Interviewer: What is the target?

Designer: A TetR family transcriptional regulator from Mycobacteriales, possibly just one domain. Its site is mostly helical, with greasy patches bordered by arginines and loops.

Interviewer: The target sequence is: MPAAPRNPPRSPGRPASATREQVLDLARRSFLAGERVDVQAIAAELGLSRASVYRWFGSRDGLLGAVMAGEYETMIARADAHRRTKGAQRIVDVLNRVDRWMVASEAFRHYFDNEPVSGLRVLTAGDGPVQPRVVAAVEDLIARAEEQDGYRPPLDRGLLAYALVRLCEAFLYNDSVAGIRGDIDRLRAVQAALLGRSA

The starting minibinder is: SKEKEEKRQKKMLLIRIIIQEIIIIIIIFKMSKDGDSPDDTKEAAKILIELLKNQLKKQGDDVAPKIVKKVLKYVMSS

Computed backbone of the complex, before any changes:
Amino acid sequence: MPAAPRNPPRSPGRPASATREQVLDLARRSFLAGERVDVQAIAAELGLSRASVYRWFGSRDGLLGAVMAGEYETMIARADAHRRTKGAQRIVDVLNRVDRWMVASEAFRHYFDNEPVSGLRVLTAGDGPVQPRVVAAVEDLIARAEEQDGYRPPLDRGLLAYALVRLCEAFLYNDSVAGIRGDIDRLRAVQAALLGRSA
Amino acid sequence: SKEKEEKRQKKMLLIRIIIQEIIIIIIIFKMSKDGDSPDDTKEAAKILIELLKNQLKKQGDDVAPKIVKKVLKYVMSS
Repeated sequence: MPAAPRNPPRSPGRPASATREQVLDLARRSFLAGERVDVQAIAAELGLSRASVYRWFGSRDGLLGAVMAGEYETMIARADAHRRTKGAQRIVDVLNRVDRWMVASEAFRHYFDNEPVSGLRVLTAGDGPVQPRVVAAVEDLIARAEEQDGYRPPLDRGLLAYALVRLCEAFLYNDSVAGIRGDIDRLRAVQAALLGRSA
Repeated sequence: SKEKEEKRQKKMLLIRIIIQEIIIIIIIFKMSKDGDSPDDTKEAAKILIELLKNQLKKQGDDVAPKIVKKVLKYVMSS
């Protein structure tokens, strides 16, 4: 039974139940609106129990992490689609643009202002819902630069991606999202050094 | 209490960030010692050391274990 977005059923009738994607979409809209993501309210709107939502996402942290990791993946893809440089400089520019976008985000600011412990936990835990996906997205960016631009990373690709992401965390999340705009330039300089001078 | 547990969790998360920064500093320090290291790598190491010193100052001794301080003294004295 397809419950995919935009897919009409072959025969007339309603979908039997809401999909994981519908829950994620509602959570995303609440997050982007600066609202507390409320699992009970989302479940009720879609005719689901809270237990059904937790089966898909594990926890509220898991749902929030899916939203934020997805936003990061979208932002990195969008920035790379508009790239004007190649190799190491491409990676630096893409990450810098994503970092600027994150710092300017009202949604992230509201979330961290209202839920700072949750924010640190959800975004930075190595076995959490966000950090592994962000590292994978950066690793994919490095891989694209290798394949398309001939970039040769000075470190193992996985280690390099991990270090770039942990640097981002160190410069952006330490005190709160608000008020650390000056550190973006220093973050860029450090990440550029790690990426080296390669074609 | 609820407040005490939240303070403990926040402290543990911040210690994790500090340890990650130390690992990255060690990586950059090793890159700087490889004879042909560019000046940009040495400058990046200085920036990271300054960042870590500022974080240790803000967080106090409770957040920076003895191992973190020992590694910092080694890196800064060389």

How do they meet?

Designer: Through binder helices 1 and 2. The binder has 78 residues, so every residue I number above 100 is the target's. All structures and effects on binding here are a model's educated guesses, not measurements. Each variant is compared with the parent sequence, the best so far.

Interviewer: What about L13→V with I47→V?

Designer: L13, in helix 1, rests on L120 and R121; I47, in helix 2, on F171, R186 and V190. The pair is predicted to destabilize the complex greatly, and no reliable pose emerges. Shorter side chains may underfill both patches.

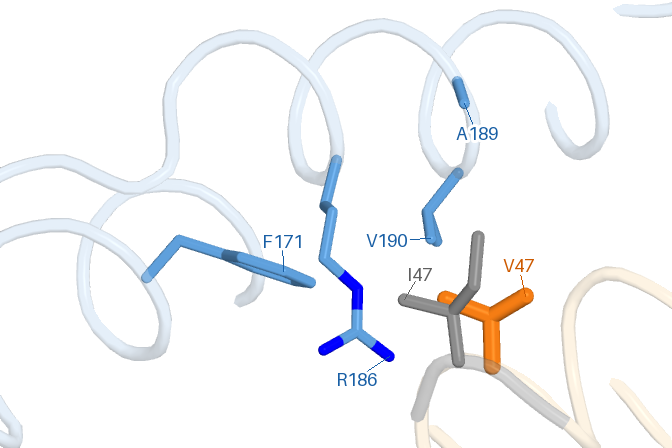
I47→V near target F171, R186 and V190, with the old side chain gray, the new orange and target residues blue. Only one of the repeated predictions is pictured each time, with dashes for its possible hydrogen bonds; the discussion ignores those that don't recur across predictions.

Interviewer: And E21→L with L51→Q?

Designer: E21 in helix 1 touches A170, while L51 in helix 2 touches A170 and F171. These swaps are predicted to be helpful and enter the parent sequence. L21 keeps the A170 contact, probably suiting it better than a charge. Q51 stays against F171 and hydrogen-bonds to the A170 backbone. Either could be responsible.

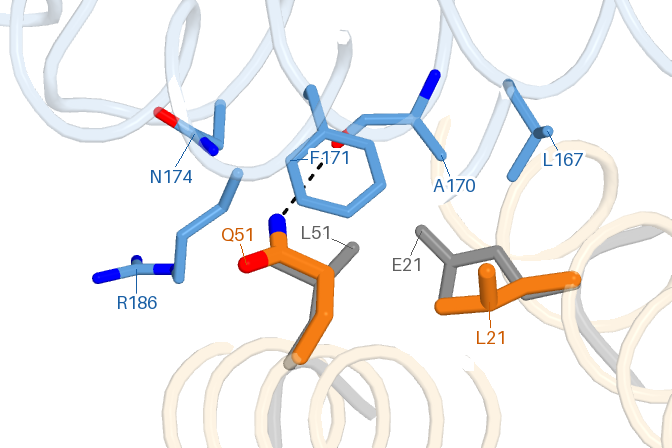
L51→Q and E21→L near target A170 and F171.

Interviewer: M31→I and D40→V?

Designer: M31 in helix 1 reaches P154, L155 and L194, and D40 in helix 2 forms a salt bridge with R197. By the model, this variant is less likely to bind. I31 retains only L155, and V40 trades the bridge for contact with A193. Lost reach or lost charge pairing could explain it.

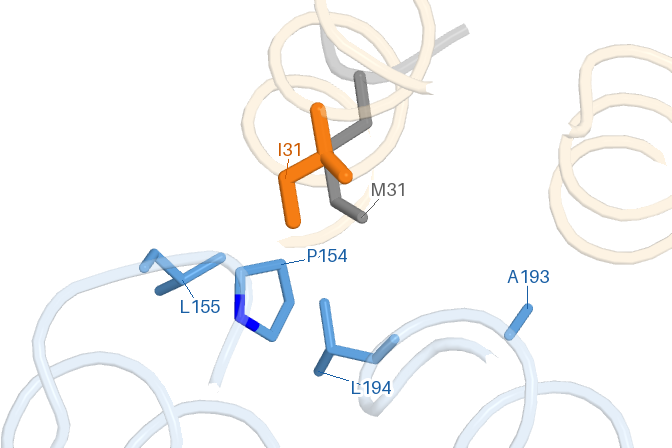
M31→I beside target P154, L155 and L194.

Interviewer: How about I47→T, L48→E and Q55→H?

Designer: I47 and L48 cover F171 and V190, while Q55, also in helix 2, bonds to the A170 backbone and touches N174. The combination is predicted to be very harmful, leaving no trustworthy pose. Burying polar groups, especially glutamate, against that greasy surface is plausibly costly.

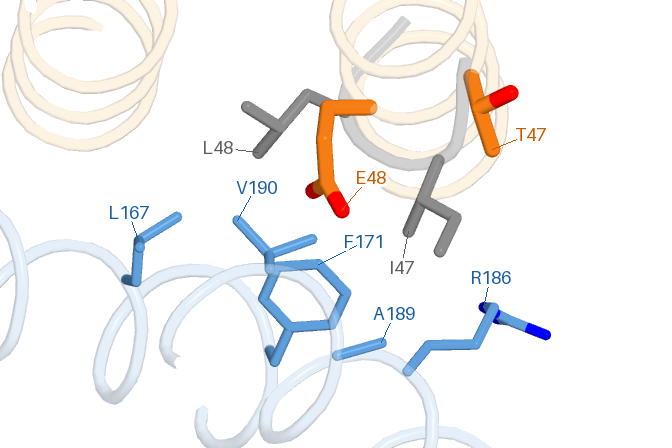
I47→T and L48→E, overlaid on the parent's pose, near target F171 and V190.

Interviewer: I17→Q alone?

Designer: I17 in helix 1 leans on A170. The swap is predicted to be harmless but no improvement, so it isn't kept. Q17 only grazes L120, E169, A170, Y173 and N174, suggesting isoleucine isn't essential here.

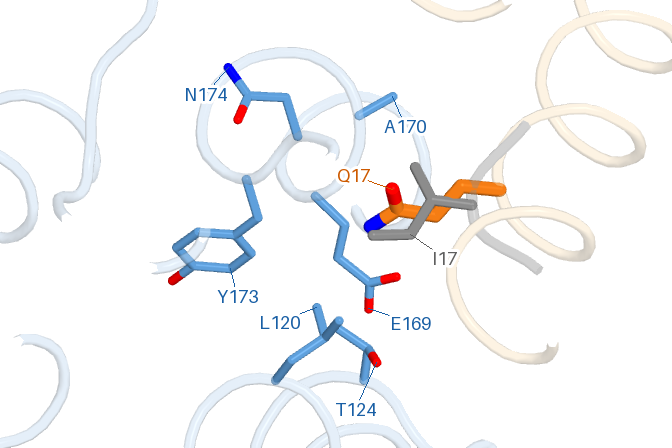
I17→Q among target L120, E169, A170, Y173 and N174.

Interviewer: And I17→Q together with Q20→Y and T41→Y?

Designer: Besides I17 on A170, Q20 in helix 1 bonds to Y162 and lies against R166, and T41 in helix 2 brushes A193. This set is predicted to stabilize the complex, and all three are kept. Q17 now hydrogen-bonds to the backbones of E169 and Y173, Y20 lies against R166 and bonds to it, and Y41 packs against A193. Since Q17 alone is neutral, the tyrosines probably contribute, perhaps by adding surface and settling the pose.

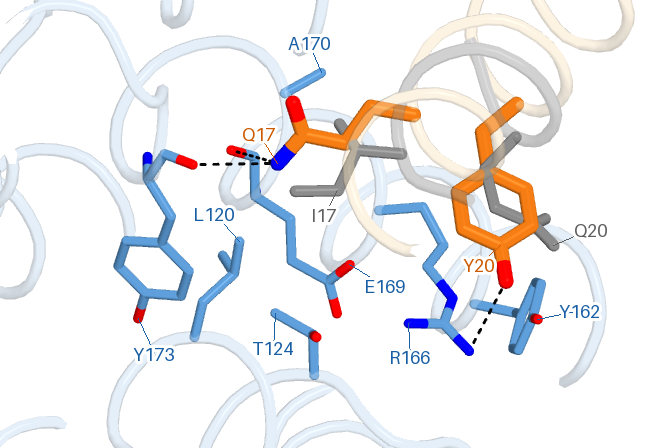
I17→Q and Q20→Y near target R166, E169 and Y173.

Interviewer: What of I28→L, A44→M and E50→D?

Designer: I28 in helix 1 meets A193 and L194. In helix 2, A44 sits on V190 and E50 pairs with R186. The model finds this variant far less likely to bind and cannot place it confidently. Methionine may crowd V190, or aspartate may fall short of R186.

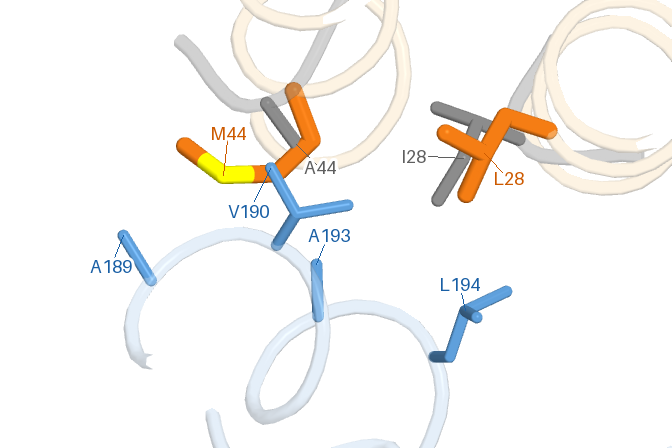
A44→M and I28→L near target V190, A193 and L194.

Interviewer: A44→P by itself?

Designer: That replaces the alanine on V190. Predicted stability is about unchanged, and the parent sequence stays. P44 touches A193 instead. Proline often disrupts helices, but its compactness may suit this spot.

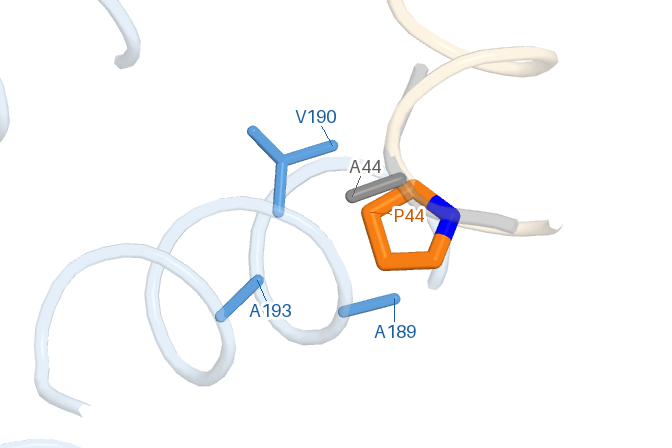
A44→P near target V190 and A193.

Interviewer: Q9→E?

Designer: Q9, early in helix 1, hydrogen-bonds to R121. The swap is predicted to be helpful and is carried forward. E9 forms a salt bridge with R121 and touches V117, while L14 gains contact with N174. Adding a complementary charge with little change in shape is the likely benefit.

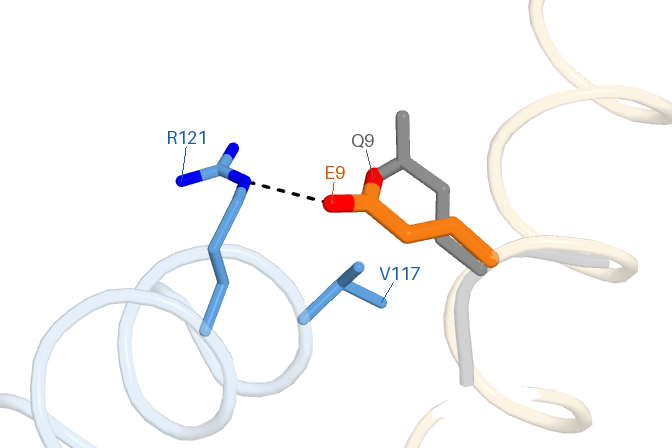
Q9→E beside target V117 and R121.

Interviewer: Y20→K with I47→L?

Designer: Y20 bonds to R166, and I47 spans F171, R186 and V190. Together the swaps are predicted to destabilize the complex severely. K20 bonds to the T124 backbone but brings positive charge close to R166. L47 holds only V190, and Q17 loses its packing on A170. Repulsion and poorer fit may both count.

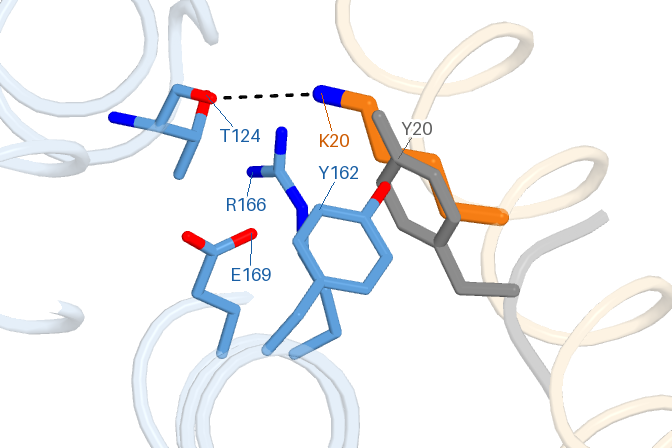
Y20→K near target T124 and R166.

Interviewer: L13→K and I28→L?

Designer: L13 lies on L120 and R121, I28 on A193 and L194. This variant is much less likely to bind, by the model, with no dependable pose. Lysine would put a positive charge beside both a greasy leucine and an arginine, making it a plausible cause.

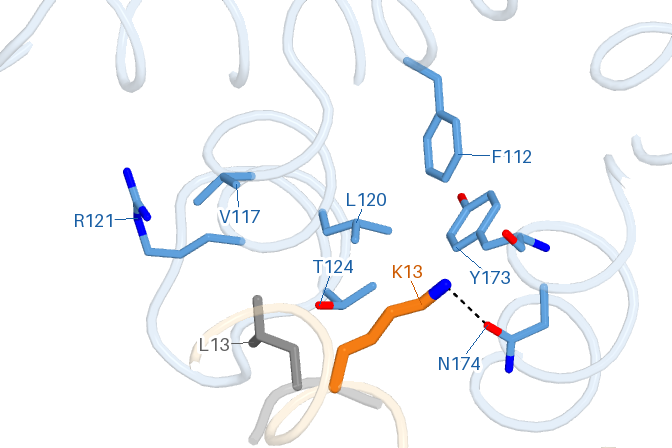
L13→K near target L120 and R121.

Interviewer: I25→L and D34→A?

Designer: Both positions are in helix 1, without consistent target contact. The pair is predicted to stabilize the complex and joins the parent sequence. Neither new residue makes steady contact either. D40 regains its bridge to R197, while Q51 and Q55 lose their bonds to the A170 backbone. The contacts don't clearly explain the gain.

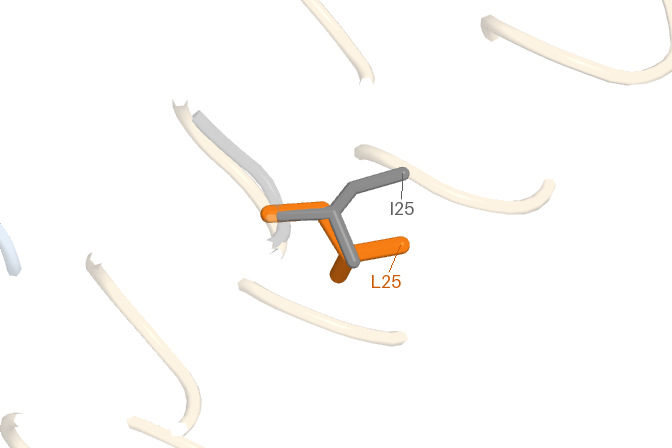
I25→L, with no target residue close enough to draw.

Interviewer: I28→L with N54→K?

Designer: I28 touches A193 and L194; N54 in helix 2 has no regular partner. The swaps are predicted to be harmless, without gain, and are left behind. L28 keeps both contacts and K54 pairs with D183. Leucine thus seems tolerable, pointing to its companion swaps in the earlier losses, unless K54 masks a cost.

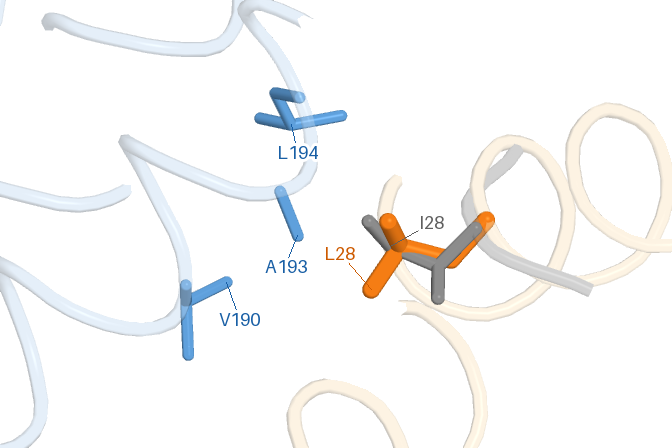
I28→L beside target A193 and L194.

Interviewer: R16→N and M31→R?

Designer: R16 in helix 1 makes no lasting contact, while M31 covers P154, L155 and L194. By the model, binding is about as likely as before, so neither is kept. N16 stays unengaged. R31 touches P154 and bonds to its backbone, perhaps offsetting lost packing and the loss of the D40 bridge.

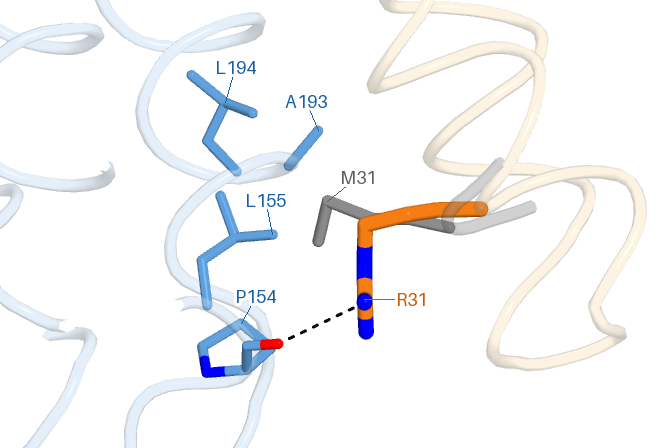
M31→R near target P154, L155 and L194.

Interviewer: I23→M?

Designer: I23 in helix 1 has no steady target contact. The swap is predicted to be neutral and isn't adopted. M23 finds no partner either, which may be why little changes, although L48 loses contact with F171.

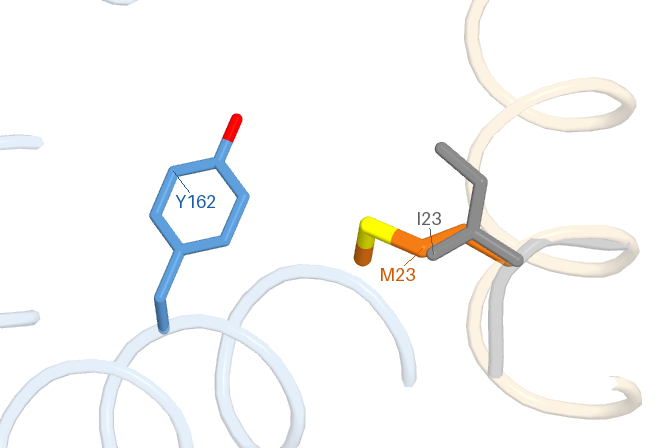
I23→M near target Y162.

Interviewer: Which design comes out best?

Designer: The one carrying Q9→E, I17→Q, Q20→Y, E21→L, I25→L, D34→A, T41→Y and L51→Q. It is predicted to be far more likely to bind than the start, with a confidently modelled interface.

Its sequence is: SKEKEEKREKKMLLIRQIIYLIIILIIIFKMSKAGDSPDDYKEAAKILIEQLKNQLKKQGDDVAPKIVKKVLKYVMSS

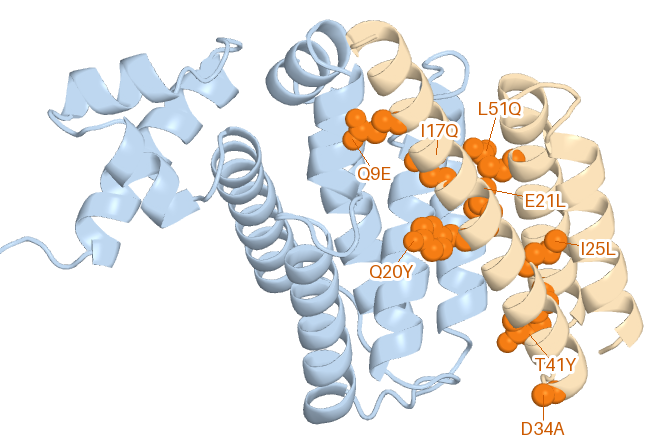
The final complex, with target pale blue, binder pale orange and changed side chains as orange spheres.

Interviewer: So what does this target want?

Designer: The predictions favor a hydrophobic center: L13 on L120, L21 on A170, I24 and I28 around L194, and I47 and L48 on F171 and V190. Position 44 appears to suit a compact residue, and 31 a long one that reaches P154.

Around that, they favor acids at 9 and 40 facing R121 and R197, tyrosines at 20 and 41 against R166 and A193, and glutamines at 17 and 51 for hydrogen bonds, with Q51 finally bonding to R186. They argue against lysine at 13 or 20 near the target's arginines, shortening L13, reshaping I47, or burying charge at 48. Those cautions all come from combined swaps, so individual blame remains an inference.